# Mutating a minibinder against SSU72 like protein 3

The target is RNA polymerase II subunit A C-terminal domain phosphatase SSU72 like protein 3 from Bos, possibly a single domain of it.

Target sequence: IPRLERLQECRDHFEVIFTCVESVYDRVVEELWVREQETFQPVHVINVDMADNAEDATLGSLIICELCERLQQAGNLEDSLVQVLLAAERKTGKSFLHTVCFY

Starting minibinder: NRKEEIKELLVEAIEKIEDDDEPDAAITFALVLLIALVIDGFDDDDDEDEEEIEELLEELASRIEAFASKIGIEVEFEFEGNGLIIFFRRR

In silico complex, binder last:
């Protein structure tokens, strides 16, 4: 069974968690859902799916880098995130998975 | 062969992020994720080549984290099976 050691031990309040494989996305969402909430701060889990080949992994990596840049420039992440994701989906033709979880 | 090519790519990525005054994070993230996917098929055994590759991946991730922190972004990486998990927050 794959290990989620950083997620299970982490008490830092990260704003976004990116995954690149849907099965990993599902496990992260499940882990956050079953853990006891402490602060009720939101965290966004976003999957940018990457097929097992160099070209798709490169594209997905560049998408994540661009998403990080857009989010860093955003004033309010909660207001901007959906628009940033929609713009990236239109630009790339990829569909992202997105779930809001809470700490 | 393949493991040697991976090690060379990782060393090159580490050198690029250190040499560049301009943000090159997109290329560096792409290299990290590409390399993680390439080694996805490696077992968790104690093969010395696999251990060296894992050390280089941790070094690259640490360098990306340091660079991102300079521009106000906190990122952390976890290598998981056939991919990465990227934790992001703004400082």
């Amino acid at each position: 069974i794959p290990r989620l050691e950083r997620l299970q031990e982490c008490r830092d309040h990260f704003e976004v968690i990116f995954t690149c494989v849907e099965s990993v996305y599902d496990r992260v969402v499940e882990e956050l859902w079953v853990r006891e909430q402490e602060t009720f701060q939101p965290v966004h889990v976003i999957n940018v799916d990457m097929a097992d080949n160099a070209e798709d992994a490169t594209l997905g990596s560049l998408i994540i880098c661009e998403l990080c840049e857009r989010l860093q420039q955003a004033g309010n992440l909660e207001d901007s995130l959906v628009q940033v994701l929609l713009a990236a989906e239109r630009k790339t033709g990829k569909s992202f998975l997105h779930t809001v979880c809470f700490y | 062969n393949r493991k040697e090519e991976i090690k060379e790519l990782l060393v090159e990525a580490i050198e690029k992020i250190e040499d560049d005054d301009e943000p090159d994070a997109a290329i560096t993230f792409a290299l990290v994720l590409l390399i993680a996917l390439v080694i996805d098929g490696f077992d968790d055994d104690d093969d010395e080549d696999e251990e060296e590759i894992e050390e280089l991946l941790e070094e690259l991730a640490s360098r990306i984290e340091a660079f991102a922190s300079k521009i106000g972004i906190e990122v952390e990486f976890e290598f998981e099976g056939n991919g990465l998990i990227i934790f992001f927050r703004r400082r």

All structures and binding outcomes here are computed predictions, with no measurements behind them.

## Step 1: Glu80 to Ile, Phe87 to Val

On the binder's first strand, Glu80 forms a salt bridge with target Arg27. On its second, Phe87 lies against target Arg6, Leu7, Phe14 and Ile17. Swapped into the starting design, these mutations are predicted to impair binding severely. Both new side chains only graze the target, so lost charge pairing and lost aromatic bulk may each contribute.

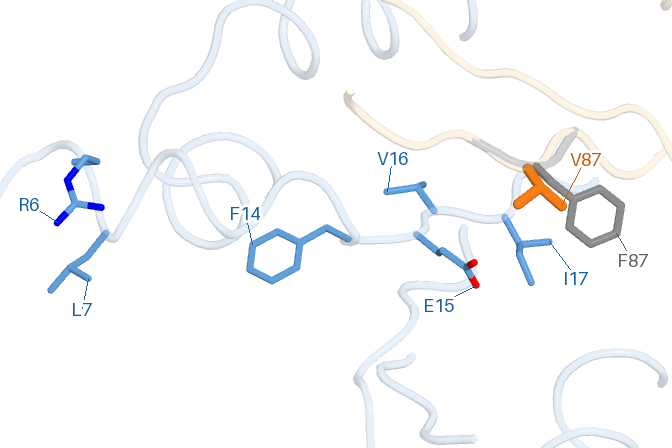
Phe87 to Val near target Leu7, Phe14 and Ile17, with the old side chain gray, the new one orange and target residues blue. Each close-up shows one of several predicted models, with close polar atoms joined by dashes; only those that persist from model to model count as bonds in the text.

## Step 2: Ile86 to Ala, Phe87 to Ala, Phe88 to His

Binder Ile86 and Phe88 make backbone hydrogen bonds with the target's strand. With Phe87, they cover a nonpolar surface that includes target Phe14, Val16, Phe18, Ile64 and Leu71. Predicted affinity is heavily compromised. No reliable bound arrangement emerges, suggesting that the strand pairing needs large hydrophobic side chains for support.

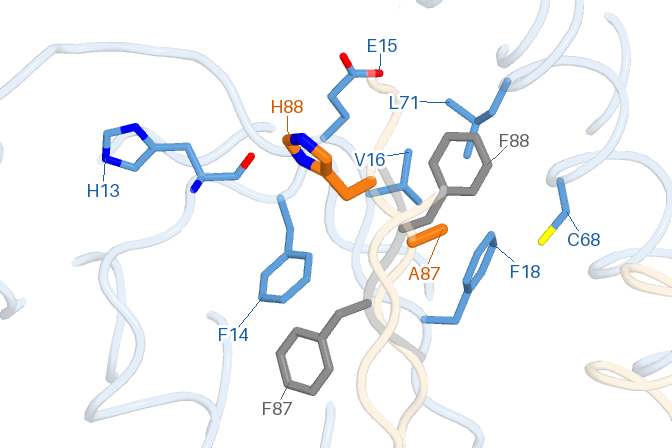
Phe88 to His and Phe87 to Ala near target Phe14, Val16, Phe18 and Leu71.

## Step 3: Val32 to Ala, Ala36 to Leu, Asp40 to Arg

In the binder's second helix, Val32 and Ala36 make no lasting target contact, while Asp40 sits near the like-charged target Asp52. The variant's predicted binding surpasses that of the running best. Ala32 meets target Ala57, Thr58 and Ser61, Leu36 reaches target residues 52 to 54, and Arg40 forms a salt bridge with target Asp52. A closer fit and the switch from repulsion to attraction probably both help. All three mutations carry forward.

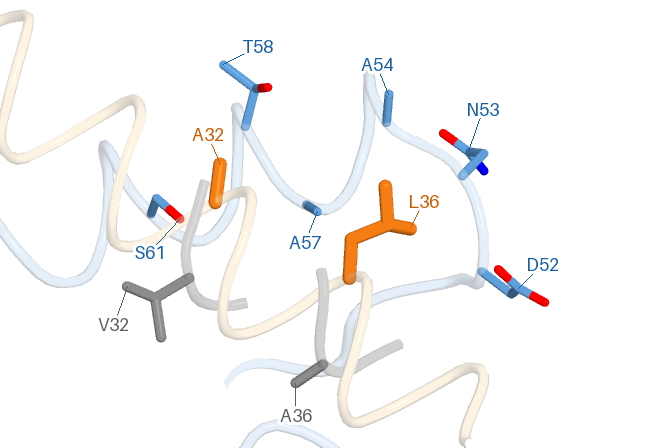
Val32 to Ala and Ala36 to Leu near target Asn53, Ala54, Ala57 and Ser61, with the old binder laid onto the new pose.

## Step 4: Ile39 to His, Glu80 to Arg

Binder Ile39 touches target Val21, Met50 and Asp52, while Glu80 now only brushes target Pro2 and Arg3. The computed effect on binding is favorable. His39 keeps the contact with target Asp52, and Arg80 pairs with target Glu31 despite the nearby positive charge of target Arg27. The new salt bridge is a plausible cause, though neither mutation is tested alone. Both are kept.

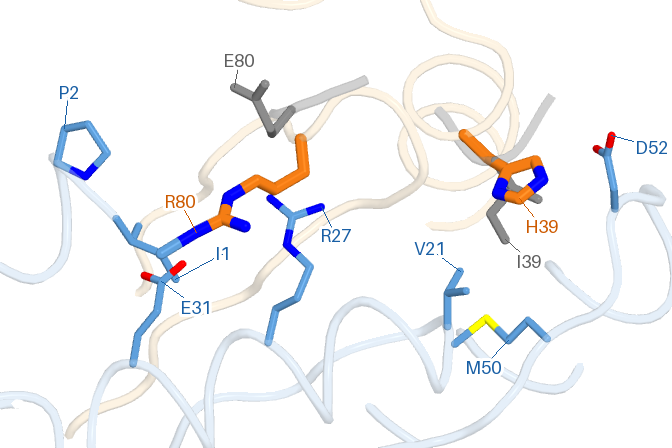
Glu80 to Arg and Ile39 to His near target Arg27, Glu31 and Asp52.

## Step 5: Ile85 to Tyr, Phe87 to Glu

Binder Ile85 rests on target Val24, and Phe87 on target Leu7, Phe14 and Ile17. Introduced into the running best, the pair weakens predicted binding, and is dropped. Tyr85 adds target Ile17 and Val28, but Glu87 retains only target Phe14, and the Arg80 salt bridge disappears. A carboxylate likely suits this greasy patch poorly.

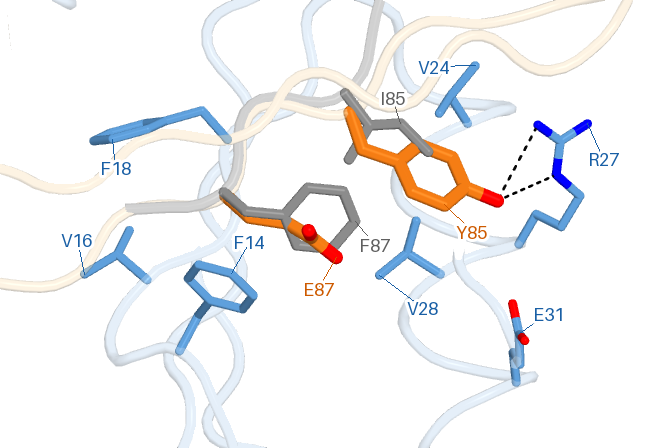
Ile85 to Tyr and Phe87 to Glu near target Phe14, Val24 and Val28.

## Step 6: Leu36 to Val, Leu84 to Ile

Binder Leu36 contacts target Asn53, Ala54 and Ala57, while Leu84 skims target residues 18 to 20. Predicted affinity is essentially unaltered, so the running best stands. Val36 makes lighter contact, and Ile84 stays peripheral. These positions seem to tolerate modest hydrophobic substitutions.

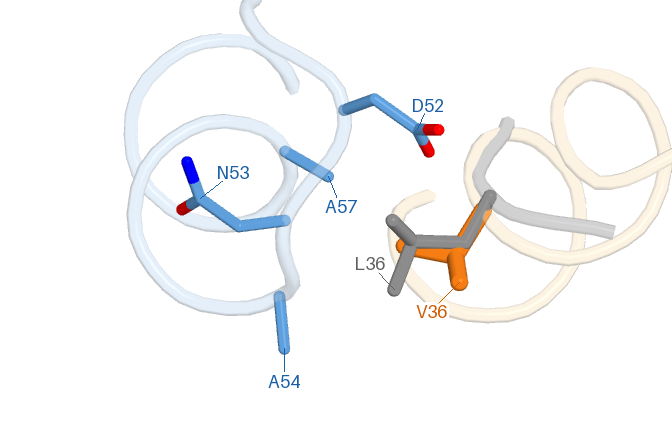
Leu36 to Val near target Asn53, Ala54 and Ala57.

## Step 7: Gly81 to Asn, Arg90 to Lys

Gly81, in a binder loop, has no persistent target contact. Binder Arg90 forms a salt bridge with target Glu15 and hydrogen bonds to the backbone of target Leu71, Ala74 and Gly75. Modelled binding exceeds that of the running best, and both mutations carry forward. Asn81 gains no stable contact, while Lys90 loses the salt bridge and bonds to the backbone of target Gln72 and Ala74. Binder Ala61 now touches target Arg3, but the contacts do not clearly explain the gain.

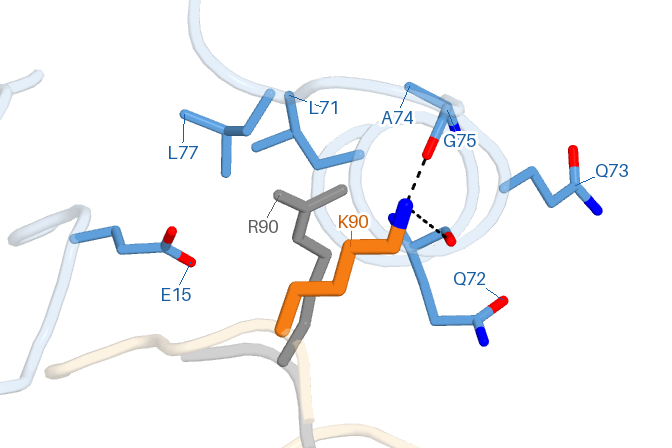
Arg90 to Lys near target Glu15, Gln72 and Ala74.

## Step 8: Ile73 to Leu, Arg80 to Asp

Binder Ile73 lies against target Cys68 and Gln72, and Arg80 pairs with target Glu31. The predicted effect is strongly detrimental. Leu73 keeps only target Gln72, and Asp80 pairs with target Arg27 instead. Ala61, Ser62 and Glu65 in the binder's third helix all lose target Arg3, suggesting a wider shift that the new salt bridge cannot offset.

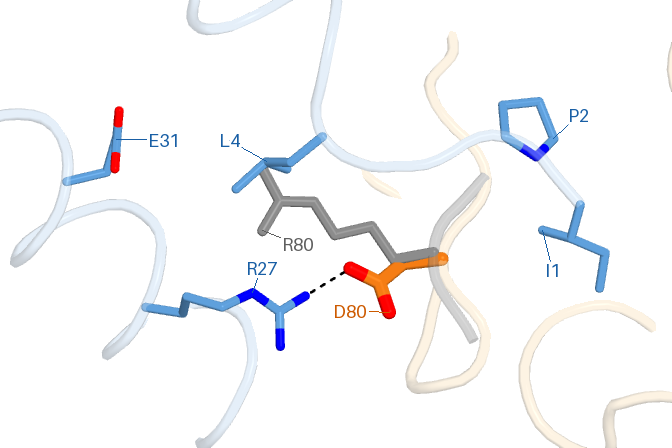
Arg80 to Asp near target Arg27 and Glu31.

## Step 9: Leu33 to Tyr, Ile73 to Leu, Arg80 to Asp

The previous pair is joined by a mutation at binder Leu33, which has no regular target partner. In the running best, the three sharply reduce predicted binding. Tyr33 finds no partner either. Leu73 retains target Cys68 this time, so losing that contact is unlikely to explain both results. Asp80 again trades target Glu31 for Arg27.

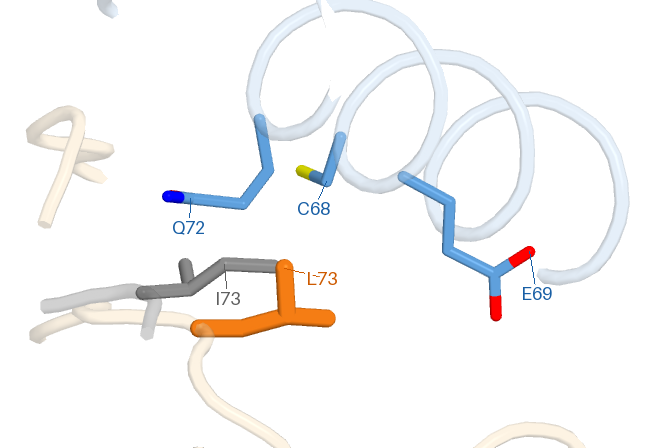
Ile73 to Leu near target Cys68, Glu69 and Gln72.

## Step 10: Phe77 to Tyr, Glu78 to Arg

Binder Phe77 lightly touches target Arg3, Arg6 and Arg11, and Glu78 forms a salt bridge with the last of these. Computed affinity is badly compromised. Neither new residue holds a contact, and the third helix lets go of target Arg3. Removing an acid from this arginine-rich area is a likely cost.

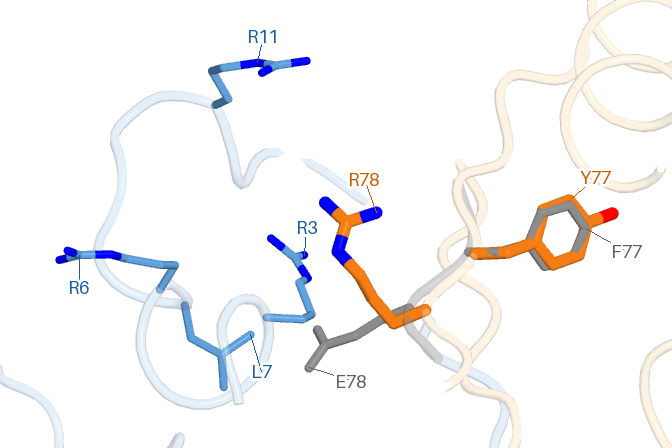
Glu78 to Arg and Phe77 to Tyr near target Arg3, Arg6 and Arg11.

## Step 11: Ile35 to Tyr, Ala61 to Gln

Binder Ile35 sits against target Cys20, Met50 and Ala57, and Ala61 against target Arg3. Predicted binding trails that of the running best. Tyr35 keeps its neighbors and adds a hydrogen bond to the backbone of target Met50, but Gln61 loses its contact, and binder Leu31 leaves target Ser61 and Ile64. The larger side chains may unsettle the helices' fit.

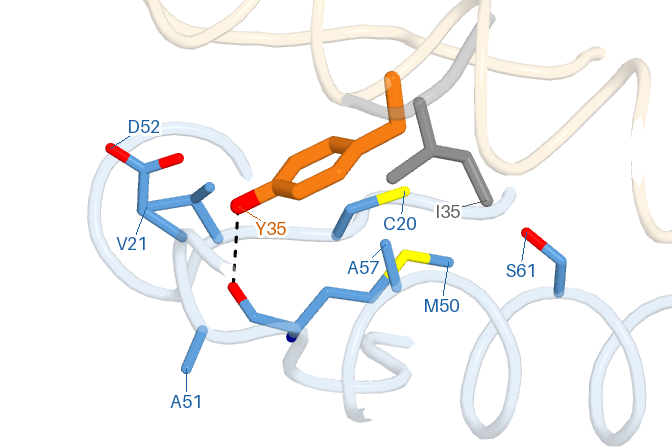
Ile35 to Tyr near target Cys20, Met50 and Ala57.

## Step 12: Arg40 to Tyr, Ala61 to Gly

Binder Arg40 pairs with target Asp52, and Ala61 touches target Arg3. The modelled effect is highly unfavorable. Tyr40 bonds to the backbone of target Met50 but cannot replace the salt bridge. Gly61 loses its contact and, as glycine often does, may loosen the helix.

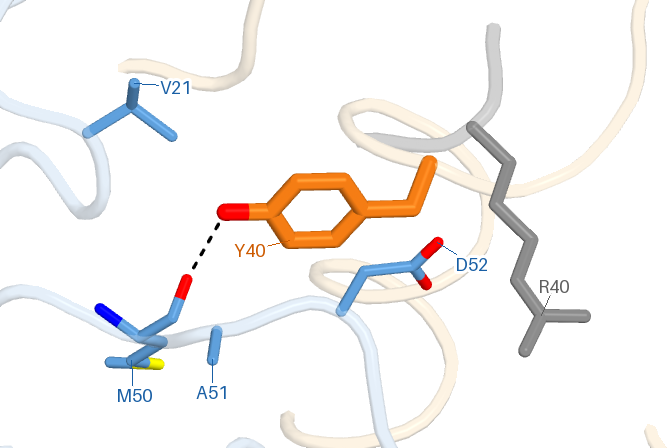
Arg40 to Tyr near target Met50, Ala51 and Asp52.

## Step 13: Thr28 to Leu, Leu33 to Tyr, Arg80 to Asp

Binder Thr28 touches target Leu62, Leu33 has no partner, and Arg80 pairs with target Glu31. Swapped into the running best, these mutations greatly impair predicted binding. Leu28 adds target Cys65 and Tyr33 remains unengaged. Asp80 again turns to target Arg27 while contacts with target Arg3 are lost, making it the likeliest cause.

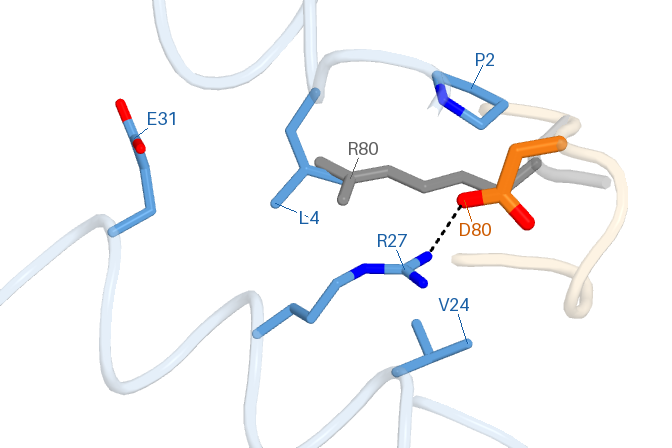
Arg80 to Asp near target Val24, Arg27 and Glu31.

## Step 14: Phe77 to Tyr, Glu78 to Thr

Binder Phe77 skirts the target's arginines, and Glu78 pairs with target Arg11. Predicted affinity is severely compromised. Thr78 merely brushes target Leu4, and Tyr77 has no lasting contact. A neutral residue thus fares much like arginine in step 10, which points to the missing acid, although the shared Tyr77 could be responsible.

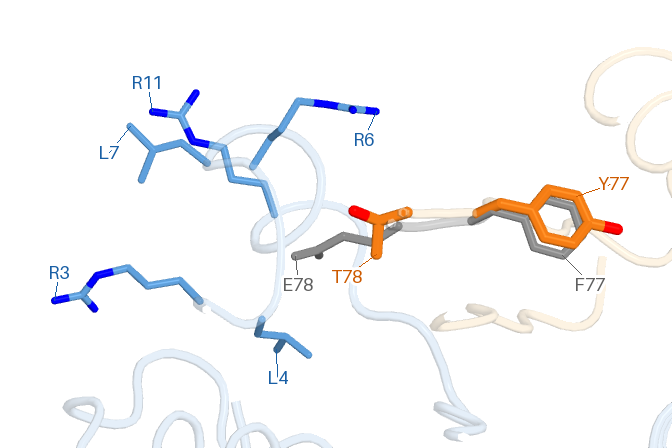
Glu78 to Thr and Phe77 to Tyr near target Leu4, Arg6 and Arg11.

## Step 15: Leu33 to Tyr, Arg80 to Asp, Gly83 to Glu

Binder Gly83 just reaches target Val24, Arg80 pairs with target Glu31, and Leu33 is unengaged. Computed binding falls far behind that of the running best. Glu83 rests on target Val24 and pairs with target Arg27, while Asp80 and Tyr33 hold no contacts. Once more, a bridge to target Arg27 seems a poor substitute for one to Glu31.

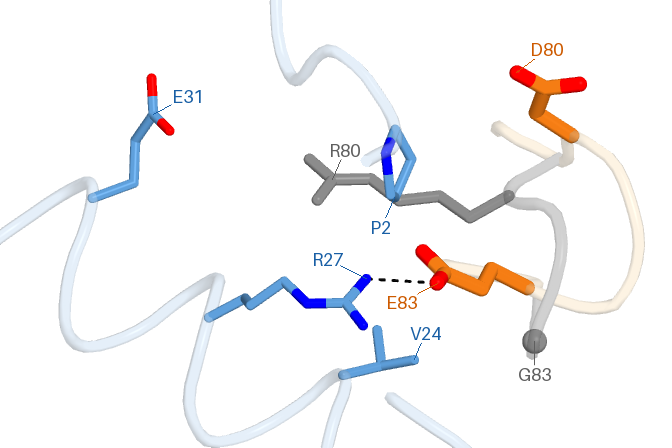
Arg80 to Asp and Gly83 to Glu near target Val24, Arg27 and Glu31.

## Step 16: Ala25 to Val, Ile73 to Leu, Gly83 to Glu

Binder Ala25 has no stable contact, Ile73 meets target Cys68 and Gln72, and Gly83 grazes target Val24. The predicted effect is detrimental. Val25 adds no contact, Leu73 loses target Cys68, and Glu83 pairs with target Arg27. The loss is smaller than in steps 8 and 15, consistent with a benefit from retaining Arg80.

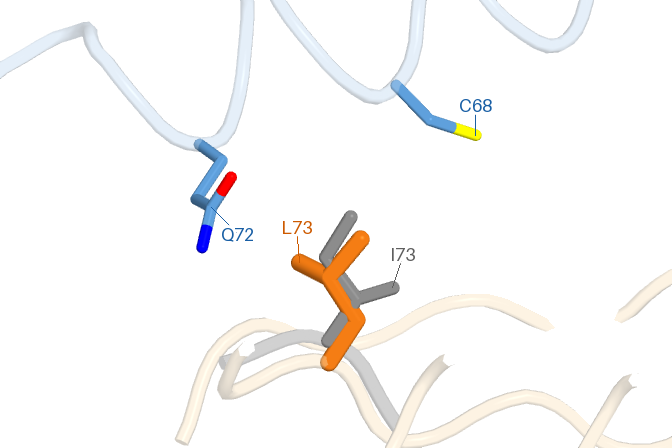
Ile73 to Leu near target Cys68 and Gln72.

## The final design

The overall best comes from step 7 and combines Ala32, Leu36, His39, Arg40, Arg80, Asn81 and Lys90. It is predicted to bind far better than the starting design, with a confidently modelled interface.

Final sequence: NRKEEIKELLVEAIEKIEDDDEPDAAITFALALLILLVHRGFDDDDDEDEEEIEELLEELASRIEAFASKIGIEVEFEFRNNGLIIFFRKR

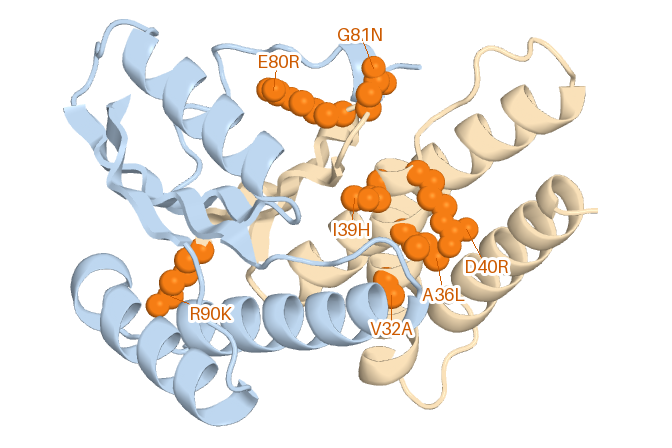
The final complex, with the target pale blue, the binder pale orange and side chains that differ from the start shown as orange spheres.

## What this target wants

The predictions favor a binder strand paired with target residues 15 to 18 and supported by large hydrophobic side chains: Ile86, Phe87 and Phe88. Along the binder's second helix, they favor a small residue at 32 and aliphatic ones at 35 and 36.

Around this core, the preferred charges are Arg40 facing target Asp52, Arg80 facing target Glu31, and Glu78 facing target Arg11. Binder Glu58, Ala61, Ser62 and Glu65 hold target Arg3, and losses there accompany many of the weaker predictions.

Since mutations are tested in groups, individual roles remain inferences. The predictions argue against shrinking or charging the hydrophobic strand, placing aspartate at 80, removing the charges at 40 or 78, and replacing Ala61 with glycine or glutamine. A new salt bridge or hydrogen bond may count for little when the rest of the interface loosens.